A surface rich in carboxylates poses a double problem: a binder must accommodate their charge while covering the few nonpolar side chains among them, and water competes for every polar contact. The site considered here, on a Nudix hydrolase domain-containing protein from Melissococcus plutonius, is of this kind.

Target sequence, possibly a single domain of the protein: MINKVAALILKDSHLLVVKKKKNKTHFILPGGKIEIGELPKEALIRELLEEVSLSIQEDKLNYLLDFTVKSQFSEDRLNTTLYYLNSEVDYDGVCPDNEIDSLKWINVNHYNASELDSGILCYGIPEAKKILGEKENESR

Starting binder, a 67-residue minibinder: QPLARRLSKLAEQFAALIDRREVPPALARRLHGAFRRAFRRYRRSRERGGSDPAPDPEAIYREVLAQ

Structures and effects on binding are all computational predictions, not measurements.

At the site, a target helix presents I45, R46 and L49 between the acidic E42 and E50, with loops on either side. The binder approaches with its first two helices. Each trial modifies the best design so far, called the template, and is compared with it.

## Trial 1: positions 39 and 43

F39V and R43D are introduced together in helix 2. The predicted outcome is a loss of affinity. In the template, F39 rests against target R46, L49 and E50, while R43 forms a salt bridge with that same E50. Valine shortens the reach, and aspartate sets acid against acid. The variant cannot be placed reliably, and either substitution could be responsible.

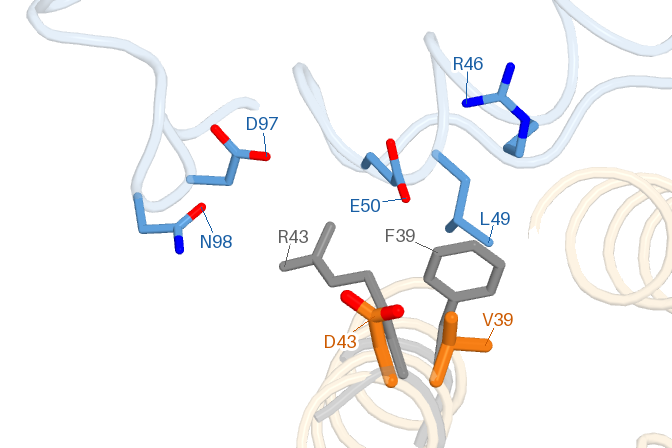
F39V and R43D, overlaid on the template's pose near target R46, L49 and E50, with old side chains gray, new ones orange and target residues blue. Each close-up shows one of several predicted models, with close polar atoms joined by dashes; a bond that most other predictions lack is treated as absent in the text.

## Trial 2: position 16

The predicted effect of A16H, in helix 1, is neutral. Alanine and histidine alike only graze target Q57, suggesting a peripheral position. A salt bridge appears elsewhere, between binder R40 and target D97, without evident benefit. The template is unchanged.

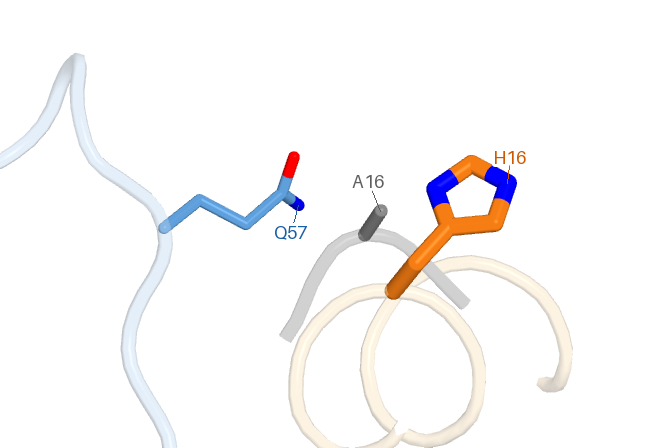
A16H beside target Q57.

## Trial 3: position 43

With R43L in helix 2, predicted binding deteriorates relative to the template. Leucine cannot reproduce the arginine's salt bridge with target E50, and no dependable binding geometry emerges. Because the substitution stands alone, it suggests that this ion pair helps hold the helix in place.

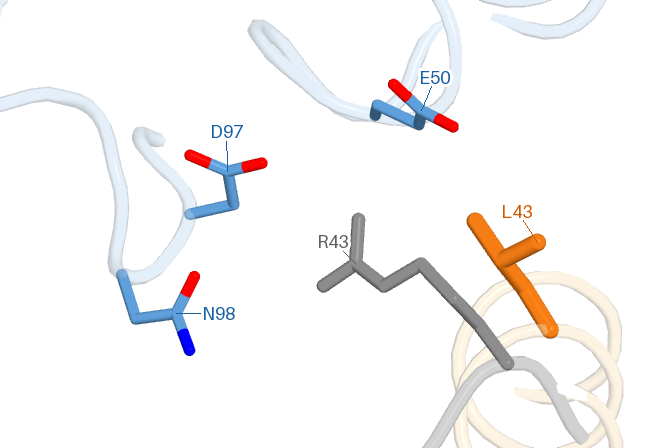
R43L near target E50, D97 and N98.

## Trial 4: positions 29 and 39

For R29Y with F39A, both in helix 2, the prediction is lower affinity. Tyrosine removes a positive charge that lay against target D92, and alanine removes the ring beside target R46, L49 and E50. The variant's placement is uncertain, and the two effects cannot be separated.

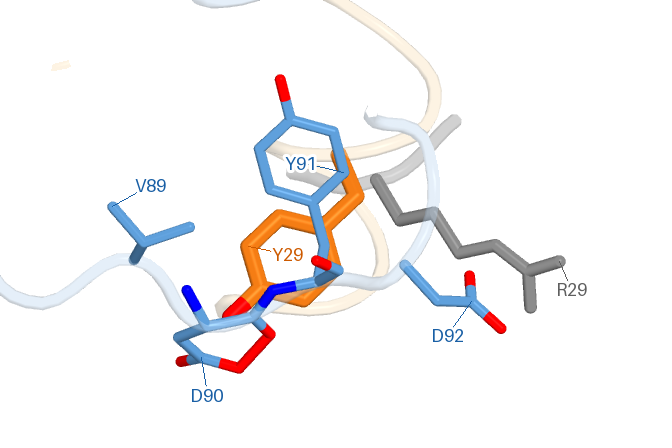
R29Y overlaid on the template's pose, near target D90, Y91 and D92.

## Trial 5: positions 32 and 39

The computed effect of H32N with F39R, again in helix 2, is detrimental. The template's H32 contacts target L54 and hydrogen-bonds to the side chain and backbone of target S55. Asparagine offers a smaller polar group there, while arginine at 39 could bring positive charge close to target R46. Without a credible model of the complex, this trial alone implicates neither.

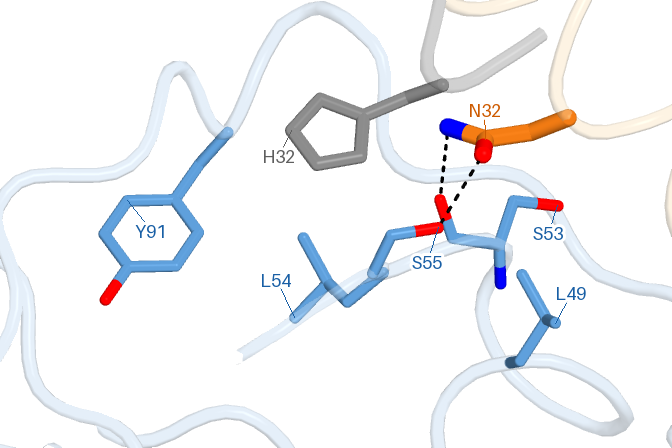
H32N near target S53, L54 and S55.

## Trial 6: position 32

With H32N alone, predicted binding improves greatly. The asparagine keeps a hydrogen bond to target S55 and engages target S53, with hydrogen bonds involving the backbones of both partners. A compact amide, both donor and acceptor, appears to fit this serine-bearing loop better than an imidazole, even though binder K9 loses its salt bridge with target E42. The result also points to F39R as the liability in trial 5. H32N enters the template.

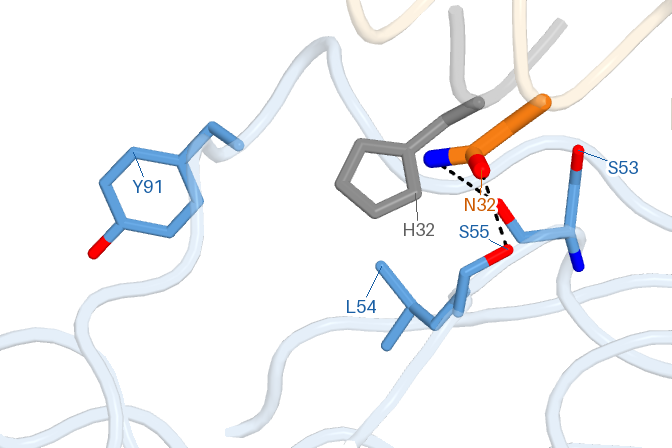
H32N with target S53, L54, S55 and Y91.

## Trial 7: positions 15 and 29

A15V in helix 1 is combined with R29L in helix 2. A large loss of affinity is predicted. The methyl group of A15 nestles against target S55, I56 and Q57, where a branched side chain may not fit. R29 now forms a salt bridge with target D90, which leucine cannot supply. Either change might explain why the variant finds no stable placement.

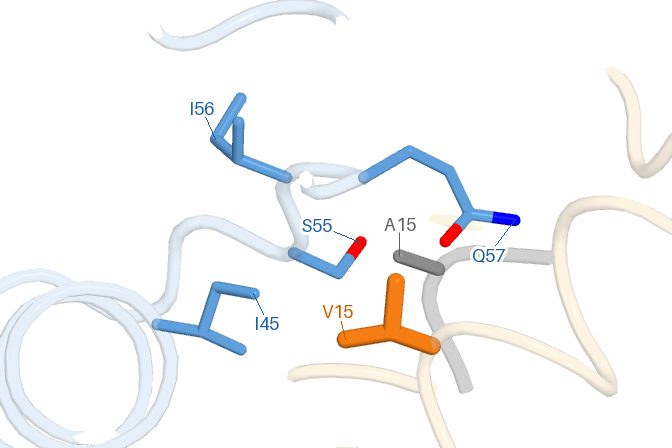
A15V near target I45, S55, I56 and Q57.

## Trial 8: positions 5 and 39

The modelled effect of R5Q in helix 1 with F39R in helix 2 is strongly detrimental. Glutamine gives up the charge by which R5 pairs with target E42, and arginine again replaces the ring next to target R46 and L49. The complex is poorly defined. Since F39R is already suspect, little can be concluded about R5Q.

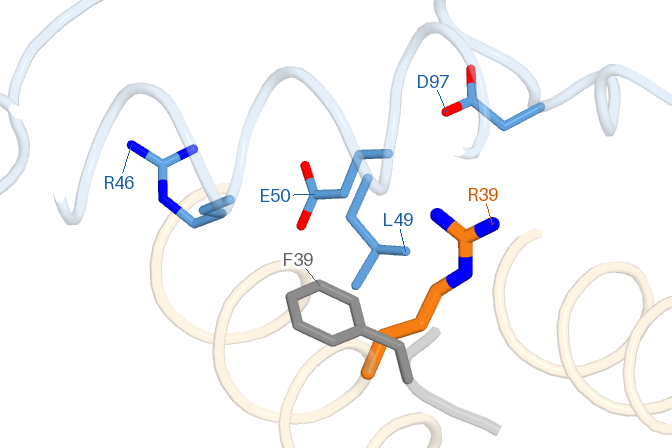
F39R near target R46, L49, E50 and D97.

## Trial 9: position 19

With D19E in helix 1, predicted binding remains about the same. Both acids lie against target Q57, and the longer glutamate also approaches the like charge of target D59. The added reach brings no net advantage, and the template keeps aspartate.

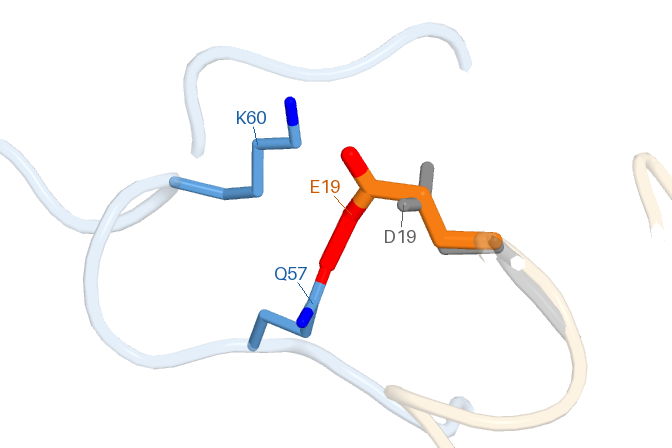
D19E beside target Q57 and K60.

## Trial 10: positions 15 and 43

A15L in helix 1 accompanies R43Y in helix 2. The expected outcome is a large loss of affinity. Leucine adds bulk where alanine already meets target S55, I56 and Q57, and tyrosine forfeits the salt bridge with target E50. No trustworthy arrangement is found. Crowding is plausible, but trial 3 shows that replacing R43 can be costly by itself.

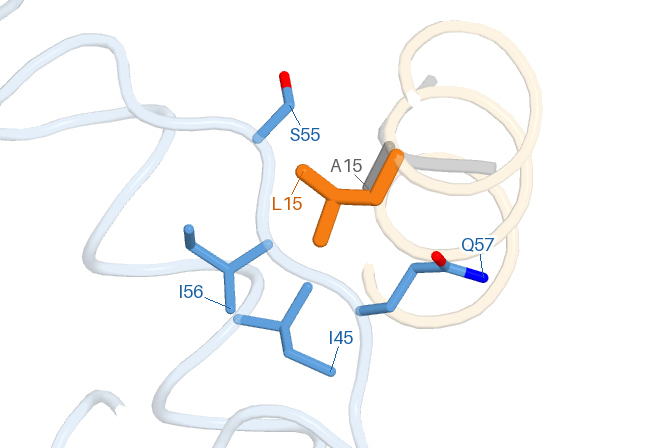
A15L overlaid on the template's pose, near target I45, S55, I56 and Q57.

## Trial 11: positions 19 and 39

The predicted effect of D19E in helix 1 with F39N in helix 2 is favorable. E19 only brushes target Q57 and K60. N39 makes slight contact with target L49, where phenylalanine also reached target R46 and E50. Since D19E alone was neutral on the same template, the gain probably comes from F39N or from the combination. The reduced contacts do not explain it, although a small neutral amide may suit these charged surroundings. Both substitutions are carried forward.

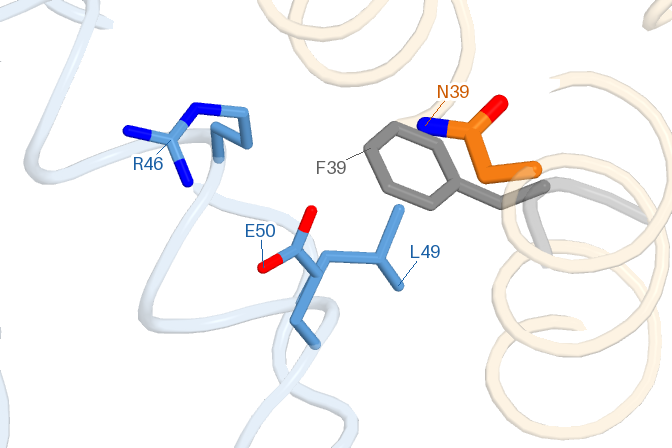
F39N near target R46, L49 and E50.

## Trial 12: position 12

With E12P in helix 1, predicted binding deteriorates sharply. The glutamate sits near target E58, so removing its charge might seem useful. Proline, however, lacks the amide hydrogen that a helix needs, and probably distorts this one. The variant has no well-defined position on the target.

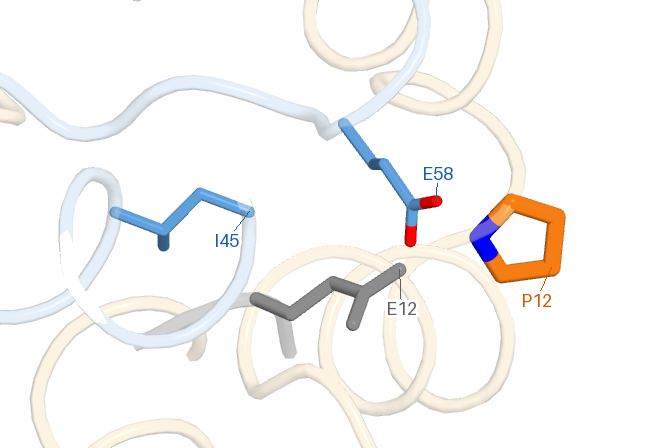
E12P overlaid on the template's pose, near target I45 and E58.

## Trial 13: position 40

For R40I in helix 2, the prediction is a large drop in affinity. The arginine only skims target E50, D97 and N98, yet without it the binder is no longer placed convincingly. Such light contacts hardly account for the result. Longer-range attraction to the acids may matter, as may isoleucine's poorer fit to a helix.

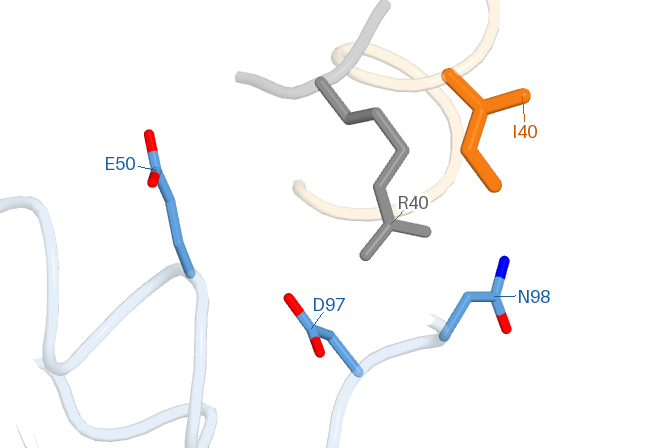
R40I overlaid on the template's pose, near target E50, D97 and N98.

## Trial 14: positions 14 and 39

The computed effect of F14V in helix 1 with N39W in helix 2 is detrimental. F14 covers target L49, whereas valine meets target S55 instead. Tryptophan, despite its size, only grazes target E50, so neither position now reaches the leucine. Binder A4 loses target E35, and binder S8 loses hydrogen bonds to target E38 and E42. New contacts from binder E12 and P25 evidently do not compensate. Neither substitution can be singled out.

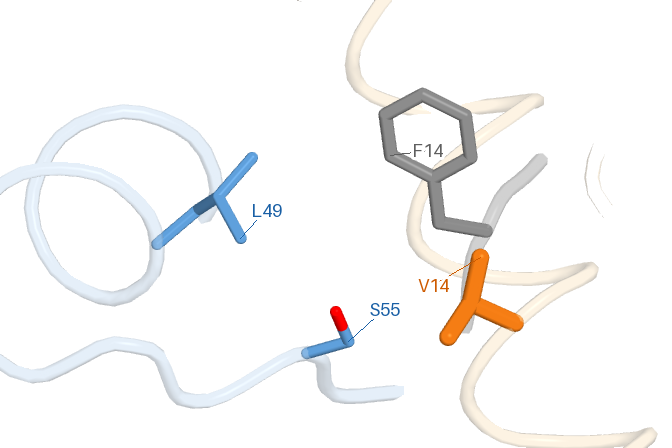
F14V near target L49 and S55.

## Trial 15: positions 12 and 36

With E12K in helix 1 and R36S in helix 2, predicted binding improves. The glutamate's repulsion from target E58 gives way to lysine salt bridges with target E42 and E58, and the lysine's chain lies along target I45. R36 had stretched across target L49, E50, S53 and D97 and hydrogen-bonded to the backbone of target C95. Serine instead stays against target L49 and bonds to its backbone.

Elsewhere, binder E19 gains a hydrogen bond to target Q57 and binder R40 settles against target D97, while binder N32 loses its bond to the target S53 backbone. Charge reversal is an attractive explanation, but neither substitution is tested alone. Both join the template.

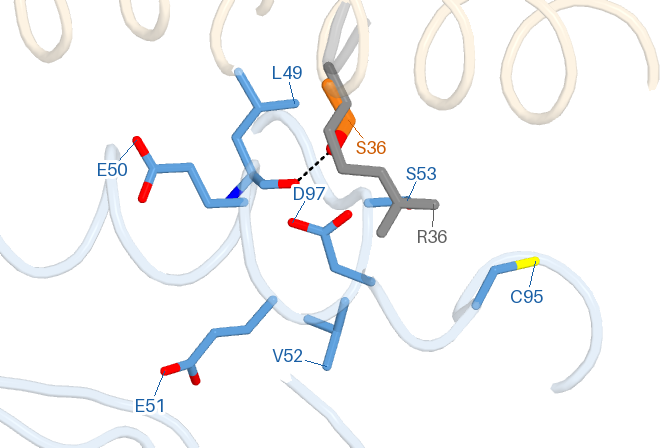
R36S near target L49, E50, S53, C95 and D97.

## Trial 16: position 35

F35L is made in helix 2. The predicted outcome is a large loss of affinity. Both side chains touch target L49, but binder P2, R5 and A11 lose their respective contacts with target I36, G37 and I45. Binder R43 also comes close to the like-charged target R46. Added hydrogen bonds from binder N32 and S36 do not offset this. The aromatic ring may therefore help position the two helices, beyond simply covering the leucine. F35 stays.

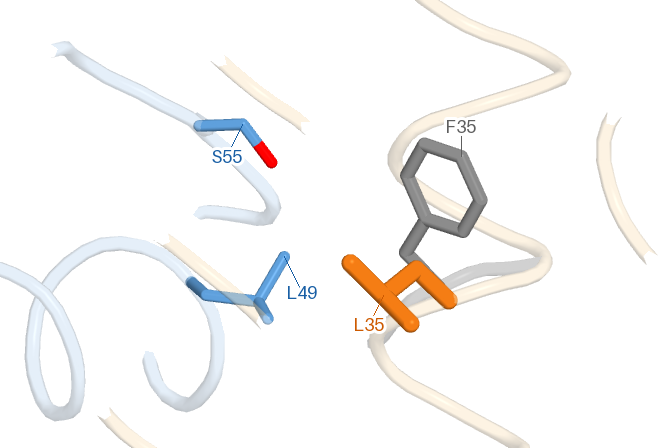
F35L near target L49 and S55.

## What the site favors

The best design is that of trial 15, carrying E12K, D19E, H32N, R36S and F39N. It is predicted to bind far better than the starting design, with a confidently modelled interface.

Final sequence: QPLARRLSKLAKQFAALIERREVPPALARRLNGAFSRANRRYRRSRERGGSDPAPDPEAIYREVLAQ

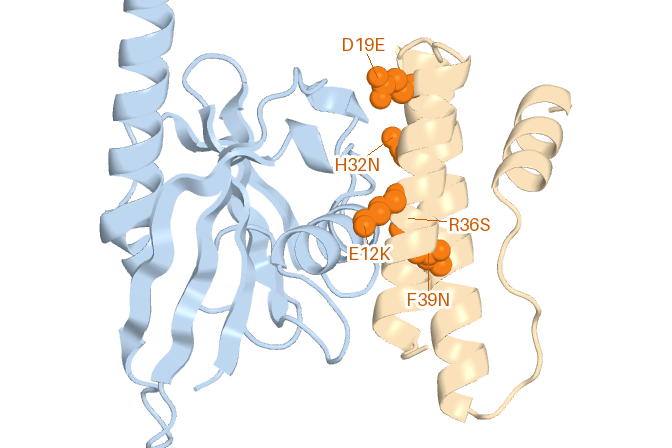
The final complex, with the target pale blue, the binder pale orange and side chains that differ from the start as orange spheres.

The predictions favor a nonpolar center in which binder A11, F14 and F35 gather around target L49, with the clearest case for an aromatic ring at 35. Around it they favor cations facing the target's acids: binder K12 toward E42 and E58, R29 toward D90, R40 toward D97 and R43 toward E50. Single substitutions support the arginines at 40 and 43, while the evidence at 12 and 29 comes from paired changes.

Small polar side chains suit the intervening surface, above all binder N32 against target S53 and S55, and more tentatively binder S36 and N39 beside target L49. Binder position 19 accepts either acid, and position 16 tolerates histidine. The predictions argue against proline at 12, arginine at 39, leucine at 35, and aliphatic replacements for R40 or R43. Less certainly, they favor keeping binder position 15 as small as alanine.